How does a small helical protein hold on to a surface where greasy and charged side chains lie side by side? Nonpolar groups favor burial, while charges give up their water only reluctantly. That was the problem posed by this site on a DUF4188 domain-containing protein from Micrococcales.

The target sequence: MTTPLTHAHTGGVVVFQIGMTVKKPHRPDLWGPVALAMSRMQTELKRNMAQAERGEAEDLGFMGGVNLLGARGPWCVQYWRSVEQLYAYAADPHHAHLPAWRKFNQAARKNPGAVGVWHETYVVAESGIETLYGNGAVVGLGAMAGTVPVAKRGLKAAQRLGSAPDSRVN

The starting binder, 75 residues long: STEEDDFALLMQVMLMYIFSDDDSAPAARFREVLKVVSAPIVKRALSAAKSAGEPDLDKIANKMLALHKEHDPSA

This is the structural model for those sequences.
């Protein structure tokens, strides 16, 4: 096994999960518009990250995301610098989030057994974060904000939980 | 039936394609499925997708048709 890695990010993070349940997979007319609206939101956020890095737009606080296909439908995991930034994005009518909720509501009224939408928001203090990435399996927070060797935070999970990287350890 | 299984598979990979970059593993899987499903299944998927009246879903449907024709000139 190569040297295990842990997250480099300091401070807390907000983990926002959003997804849909596709109960009628044979009906892309019902799930397609909702899925596309969610995809547009993510494309908008990726564009903002790139523009903000170049000084061309305000940083909305999105750190990145991962799209999964769960047993019941798309499952998106997003990382945000703060819950205030997430909520500001979600409430702004000039961003893609409100149109996505409109598409869901339309689909739900048209066929309530076809599509469900859910989300979960976790405001995670630094004291609640522990990560390990073995053999180059860098995903999630490590992929979005970088990694350090586990020795910087500790060789055991209990040592790493809530730690800051020890700059004196390599 | 086998046809329903192929249609369900195509729907699954199309859904994942919506969230994917063109050079990603899900996009490659979408293209591979389109090589092996029959023309009637692709036609059924096109009709279903276009019935939504959503322009961006129409773009996905048109891309699906173009990719299928690259591997089945009779389609």
């Amino acid at each position: 096994m190569t040297t295990p890695l842990t997250h480099a990010h300091t401070g807390g993070v907000v983990v926002f999960q959003i997804g849909m349940t596709v109960k009628k997979p044979h009906r892309p007319d019902l799930w397609g518009p909702v899925a596309l609206a969610m995809s547009r939101m993510q494309t908008e956020l990726k564009r903002n990250m790139a523009q903000a890095e170049r000084g061309e737009a305000e940083d909305l606080g999105f750190m990145g995301g991962v799209n999964l296909l769960g047993a019941r439908g798309p499952w998106c995991v997003q990382y945000w610098r703060s819950v205030e930034q997430l909520y500001a994005y979600a409430a702004d009518p000039h961003h893609a989030h409100l149109p996505a909720w409109r598409k869901f509501n339309q689909a739900a009224r048209k066929n309530p057994g076809a599509v469900g939408v859910w989300h979960e928001t976790y405001v995670v203090a630094e004291s609640g974060i522990e990560t390990l990435y073995g053999n180059g399996a860098v995903v999630g927070l490590g992929a979005m904000a970088g990694t350090v060797p586990v020795a910087k935070r500790g060789l055991k999970a209990a040592q790493r939980l809530g730690s800051a990287p020890d700059s004196r350890v390599n | 039936s086998t046809e329903e299984d192929d249609f369900a598979l195509l729907m699954q990979v199309m859904l994942m394609y919506i969230f994917s970059d063109d050079d990603s593993a899900p996009a490659a899987r979408f293209r591979e499925v389109l090589k092996v499903v029959s023309a009637p299944i692709v036609k059924r998927a096109l009709s279903a997708a276009k019935s939504a009246g959503e322009p961006d879903l129409d773009k996905i449907a048109n891309k699906m048709l173009a990719l299928h024709k690259e591997h089945d000139p009779s389609a």

The binder's first helix, from F7 to F19, lay across the target's P25, P28, W31, A35 and L36 and reached strand residues N67, L69 and P74. Its third and fourth helices and the loop between them met the target's helical stretch from P28 to R40. Every structure and binding change here was computed, with nothing measured at the bench. Each variant added one mutation to the best design so far and was compared with it.

## Variant 1: S51→D

With S51→D, in the binder's third helix, predicted binding was weaker. Serine had only grazed the target's D29, and aspartate did the same. Two neighboring negative charges may have been unfavorable, and a new salt bridge elsewhere, from binder D21 to target K46, did not rescue the variant.

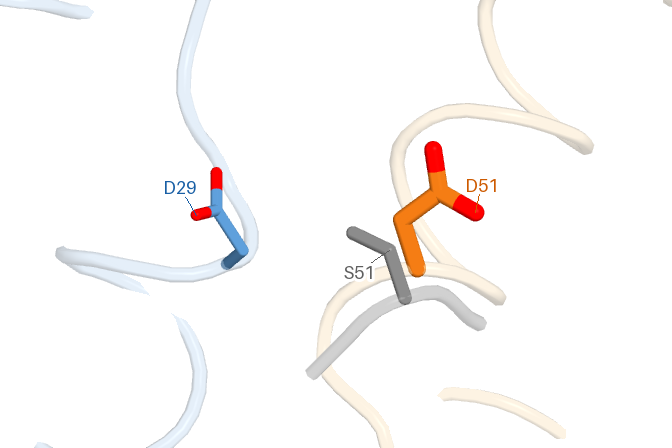
S51→D beside target D29, with the old side chain in gray, the new one in orange and the target in blue. In every panel, a dashed line is a polar contact in that particular model; the discussion ignores those that don't recur across predictions.

## Variant 2: A52→Y

One position along, A52→Y had a strongly negative predicted effect. Alanine's methyl group had rested against the target's D29, whereas the tyrosine variant could not be placed on the target with confidence. A plausible reading was that the ring needed more room than this spot offered.

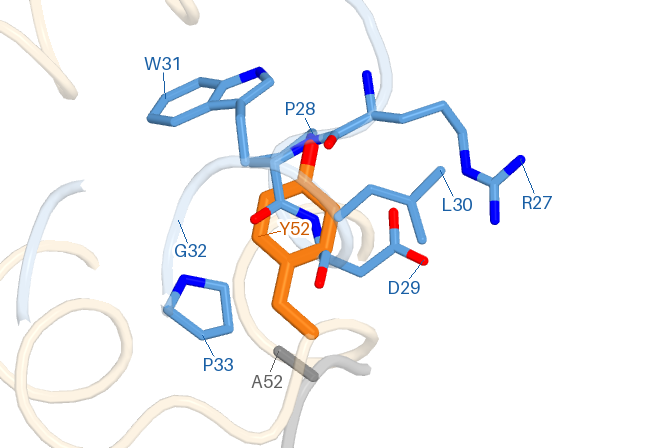
A52→Y laid onto the earlier design's pose, with target residues R27 through P33.

## Variant 3: L57→W

L57→W, in the fourth helix, weakened predicted binding. Tryptophan lay against the target's G32 and L36, just as leucine had, so the extra bulk found no new partner. Contacts appeared elsewhere, including binder A49 with target P28, and the contacts alone did not explain the decline.

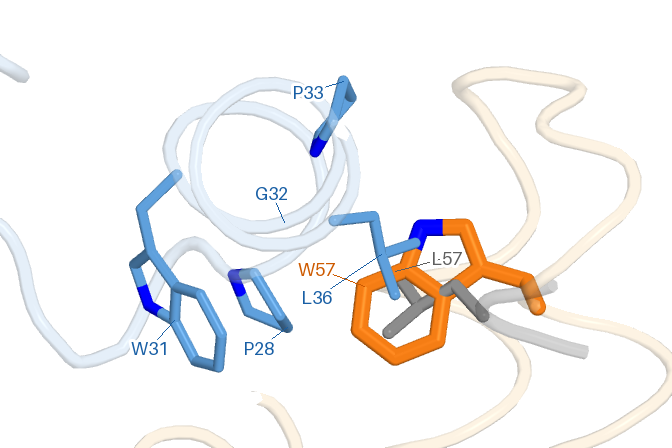
L57→W near target P28, W31, G32, P33 and L36.

## Variant 4: L15→I

The predicted effect of L15→I, in the first helix, was negative. Both isomers touched the target's W31 and P74. Isoleucine branches closer to the backbone, however, and may have fitted this nonpolar patch less comfortably despite having the same partners.

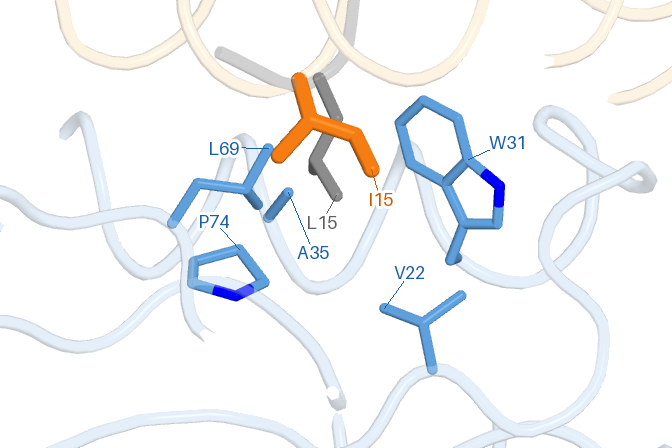
L15→I among target V22, W31, A35, L69 and P74.

## Variant 5: S51→H

Predicted binding also fell with S51→H. Histidine, like serine, merely brushed the target's D29. Since it carries no negative charge, repulsion could not account for both results at this position. Perhaps small serine simply suited the end of this helix, but the contacts left that open.

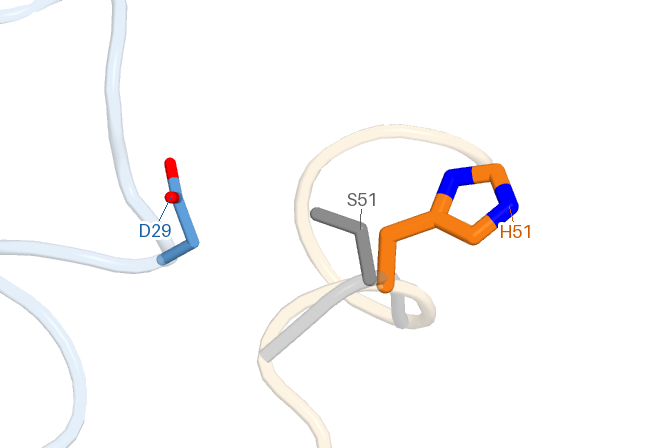
S51→H beside target D29.

## Variant 6: A52→I

A52→I gave weaker predicted binding. Where alanine had sat against the target's D29, isoleucine left no reliable pose to inspect. An aromatic and a branched side chain had now both fared worse, suggesting that the helix approached the target too closely here for bulky groups.

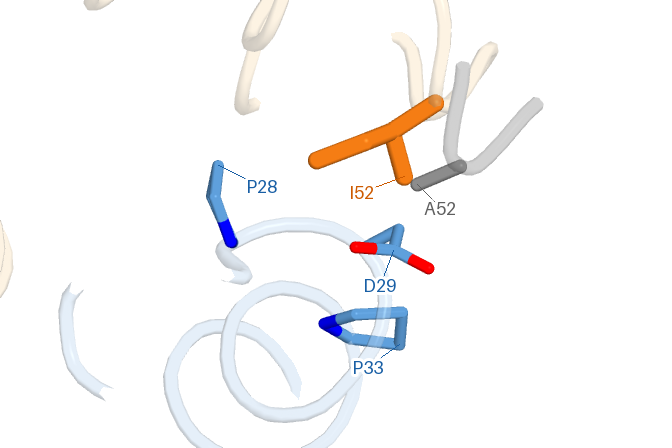
A52→I near target P28, D29 and P33.

## Variant 7: F19→S

For F19→S, in the first helix, the predicted effect was negative. Phenylalanine had spanned the target's A35, M38, S39, N67 and P74, with a backbone hydrogen bond to N67. Serine kept only a faint touch on N67. The ring had bridged the target's helix and strands, and losing that buried surface was the likely cost.

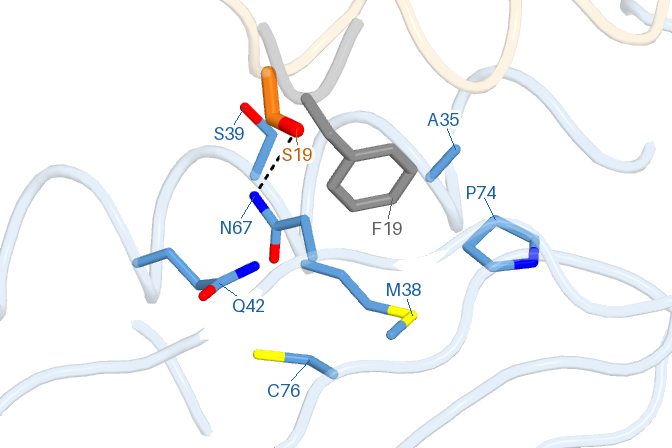
F19→S with target A35, M38, S39, Q42, N67, P74 and C76.

## Variant 8: E54→S

E54→S, in the loop before the fourth helix, made predicted binding stronger. Glutamate had formed salt bridges with the target's R40 and K103, while serine just skimmed P33. Nearby, binder I60 gained contact with target L36 as binder D56 lost it.

Why would giving up salt bridges help? Exposed ion pairs often earn little, because water solvates the separate charges well, and a shorter side chain may have let the loop settle differently. The mutation was carried forward in the new best design so far.

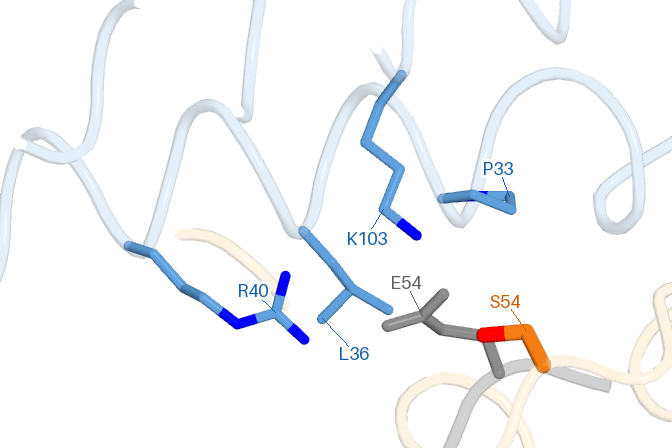
E54→S with target P33, L36, R40 and K103.

## Variant 9: F7→W

Predicted binding was much weaker with F7→W. Phenylalanine, early in the first helix, had leaned on the target's H26. With tryptophan there was no dependable pose, so the larger ring system may have been hard to accommodate against that loop.

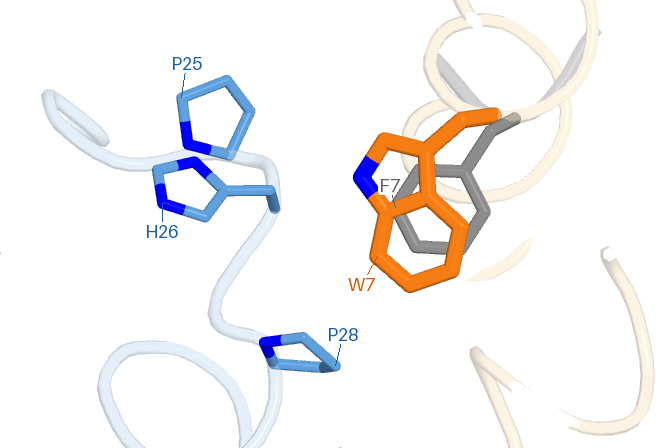
F7→W near target P25, H26 and P28.

## Variant 10: D56→N

D56→N, in the fourth helix, had a large negative predicted effect. Aspartate had formed a salt bridge with the target's R40. Asparagine kept nearly the same shape without the charge, and the complex was no longer confidently modelled. Blaming the lost bridge was tempting, but one substitution could not establish the cause.

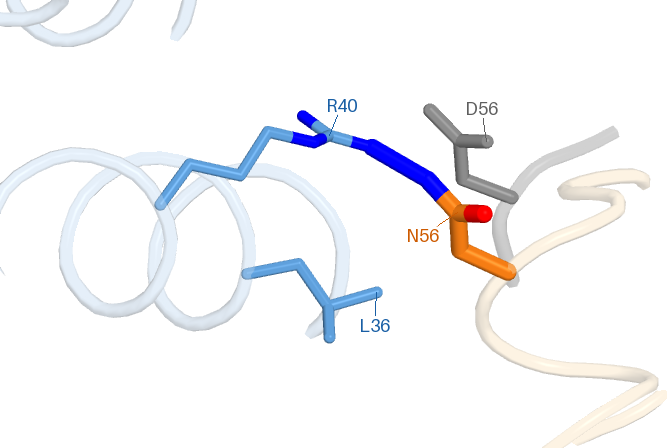
D56→N beside target L36 and R40.

## Variant 11: F19→T

F19→T left predicted binding weaker. Threonine still reached the target's A35 and P74, but lost the ring's contacts with M38 and S39. As with serine, a small polar side chain apparently could not fill the space that phenylalanine had occupied.

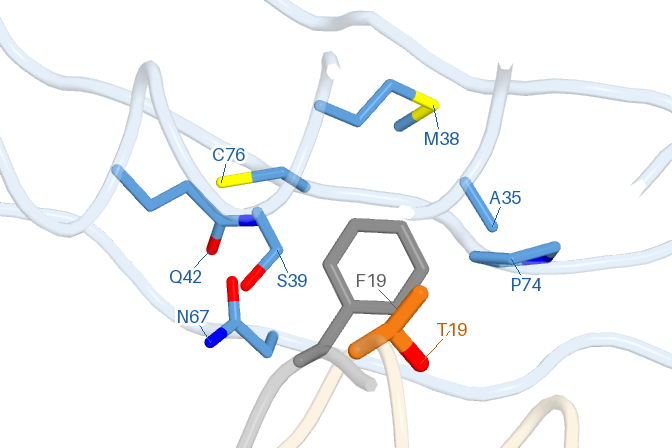
F19→T with target A35, M38, S39, Q42, N67, P74 and C76.

## Variant 12: L15→F

The predicted effect of L15→F was sharply negative. Leucine had nestled against the target's W31 and P74, and the phenylalanine variant yielded no trustworthy arrangement. Together with the isoleucine result, this suggested that being hydrophobic was not enough here, and that shape mattered too.

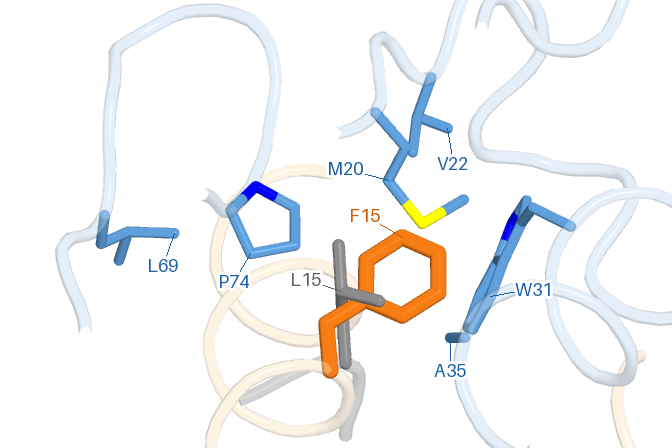
L15→F among target M20, V22, W31, A35, L69 and P74.

## Variant 13: D58→T

With D58→T, in the fourth helix, predicted binding was much stronger. Neither residue made a lasting contact with the target, yet the interface shifted. Binder F7 and A8 gained contact with target P25, and binder M11 with target V22. Meanwhile, binder M11, F19 and L57 let go of target P28, A35 and G32, respectively.

The effect was presumably indirect, perhaps a change in how the binder's helices sat together, though the contacts did not reveal its origin. This variant, which also carried E54→S, became the best design so far.

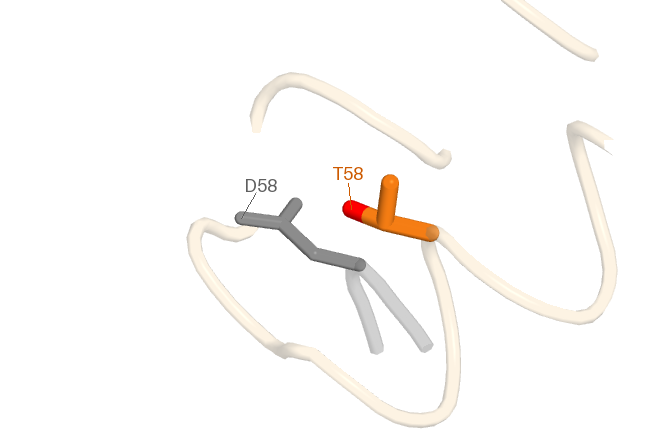
D58→T, with no target residue close enough to be drawn.

## Variant 14: D56→L

D56→L was about neutral for predicted binding. In this background, aspartate both touched the target's L36 and paired with R40, and leucine kept only the L36 contact. The salt bridge was therefore dispensable here. Nonpolar packing may have compensated in a way asparagine could not, although asparagine was tried before D58→T was present. The best design so far kept its aspartate.

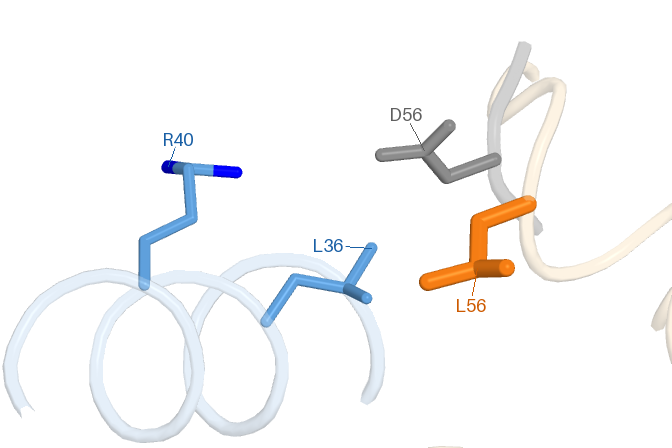
D56→L beside target L36 and R40.

## Variant 15: A8→E

A8→E, in the first helix, greatly weakened predicted binding. Alanine had sat against the target's P25, while glutamate found no stable partner. Binder F7 also lost target P25, and binder M11 lost target V22 and R72, as the contacts given up with D58→T returned. A long, charged side chain seemed to suit the proline poorly, undoing the helix's close approach.

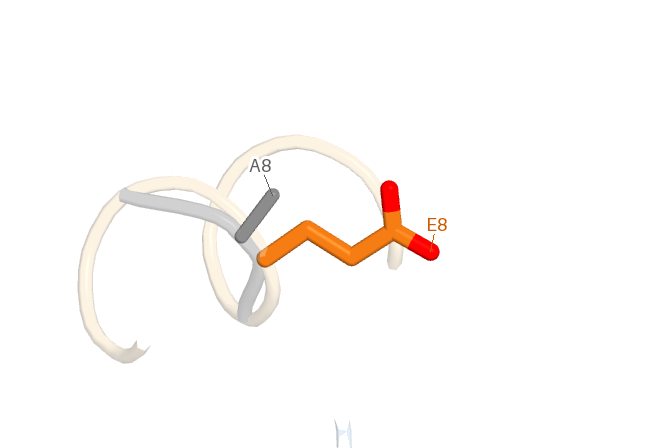
A8→E, with the old binder laid onto the new pose and no target residue close enough to be drawn.

## The design and the site

The best design overall combined E54→S and D58→T. Its predicted binding was much stronger than that of the starting binder, and its interface was modelled with confidence.

Its sequence: STEEDDFALLMQVMLMYIFSDDDSAPAARFREVLKVVSAPIVKRALSAAKSAGSPDLTKIANKMLALHKEHDPSA

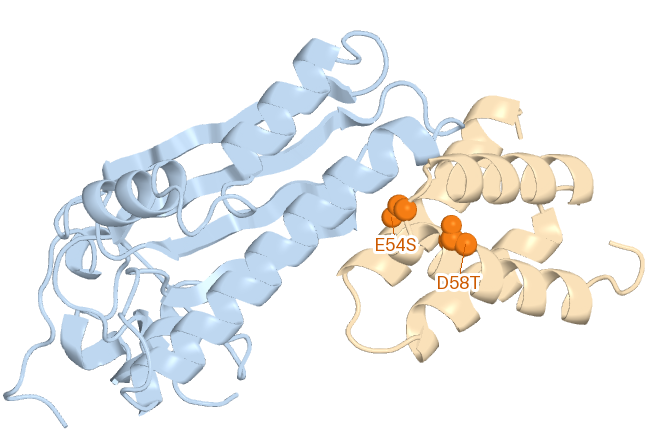
The whole final complex, with the target in pale blue, the binder in pale orange and the changed side chains, S54 and T58, as orange spheres.

So what did this target want? The predictions favored a closely fitted, largely nonpolar first helix on the binder. That meant F7 against target P25 and H26, a small A8 against P25, leucine at 15 against W31 and P74, and a large F19 ring reaching from M38 and S39 to the strands. Binder M11, M14, M16 and I18 completed that face, though none was varied.

Beyond that helix, the predictions favored small residues, S51 and A52, near target D29, and leucine over tryptophan at binder position 57. Binder position 56, facing target L36 and R40, accepted aspartate or leucine, whereas asparagine fared badly. At 54 and 58, short neutral side chains were preferred to the original acids.

The changes to avoid, by these predictions, were added bulk at binder positions 7, 15 and 52, isoleucine at 15, glutamate at 8 and small polar residues at 19.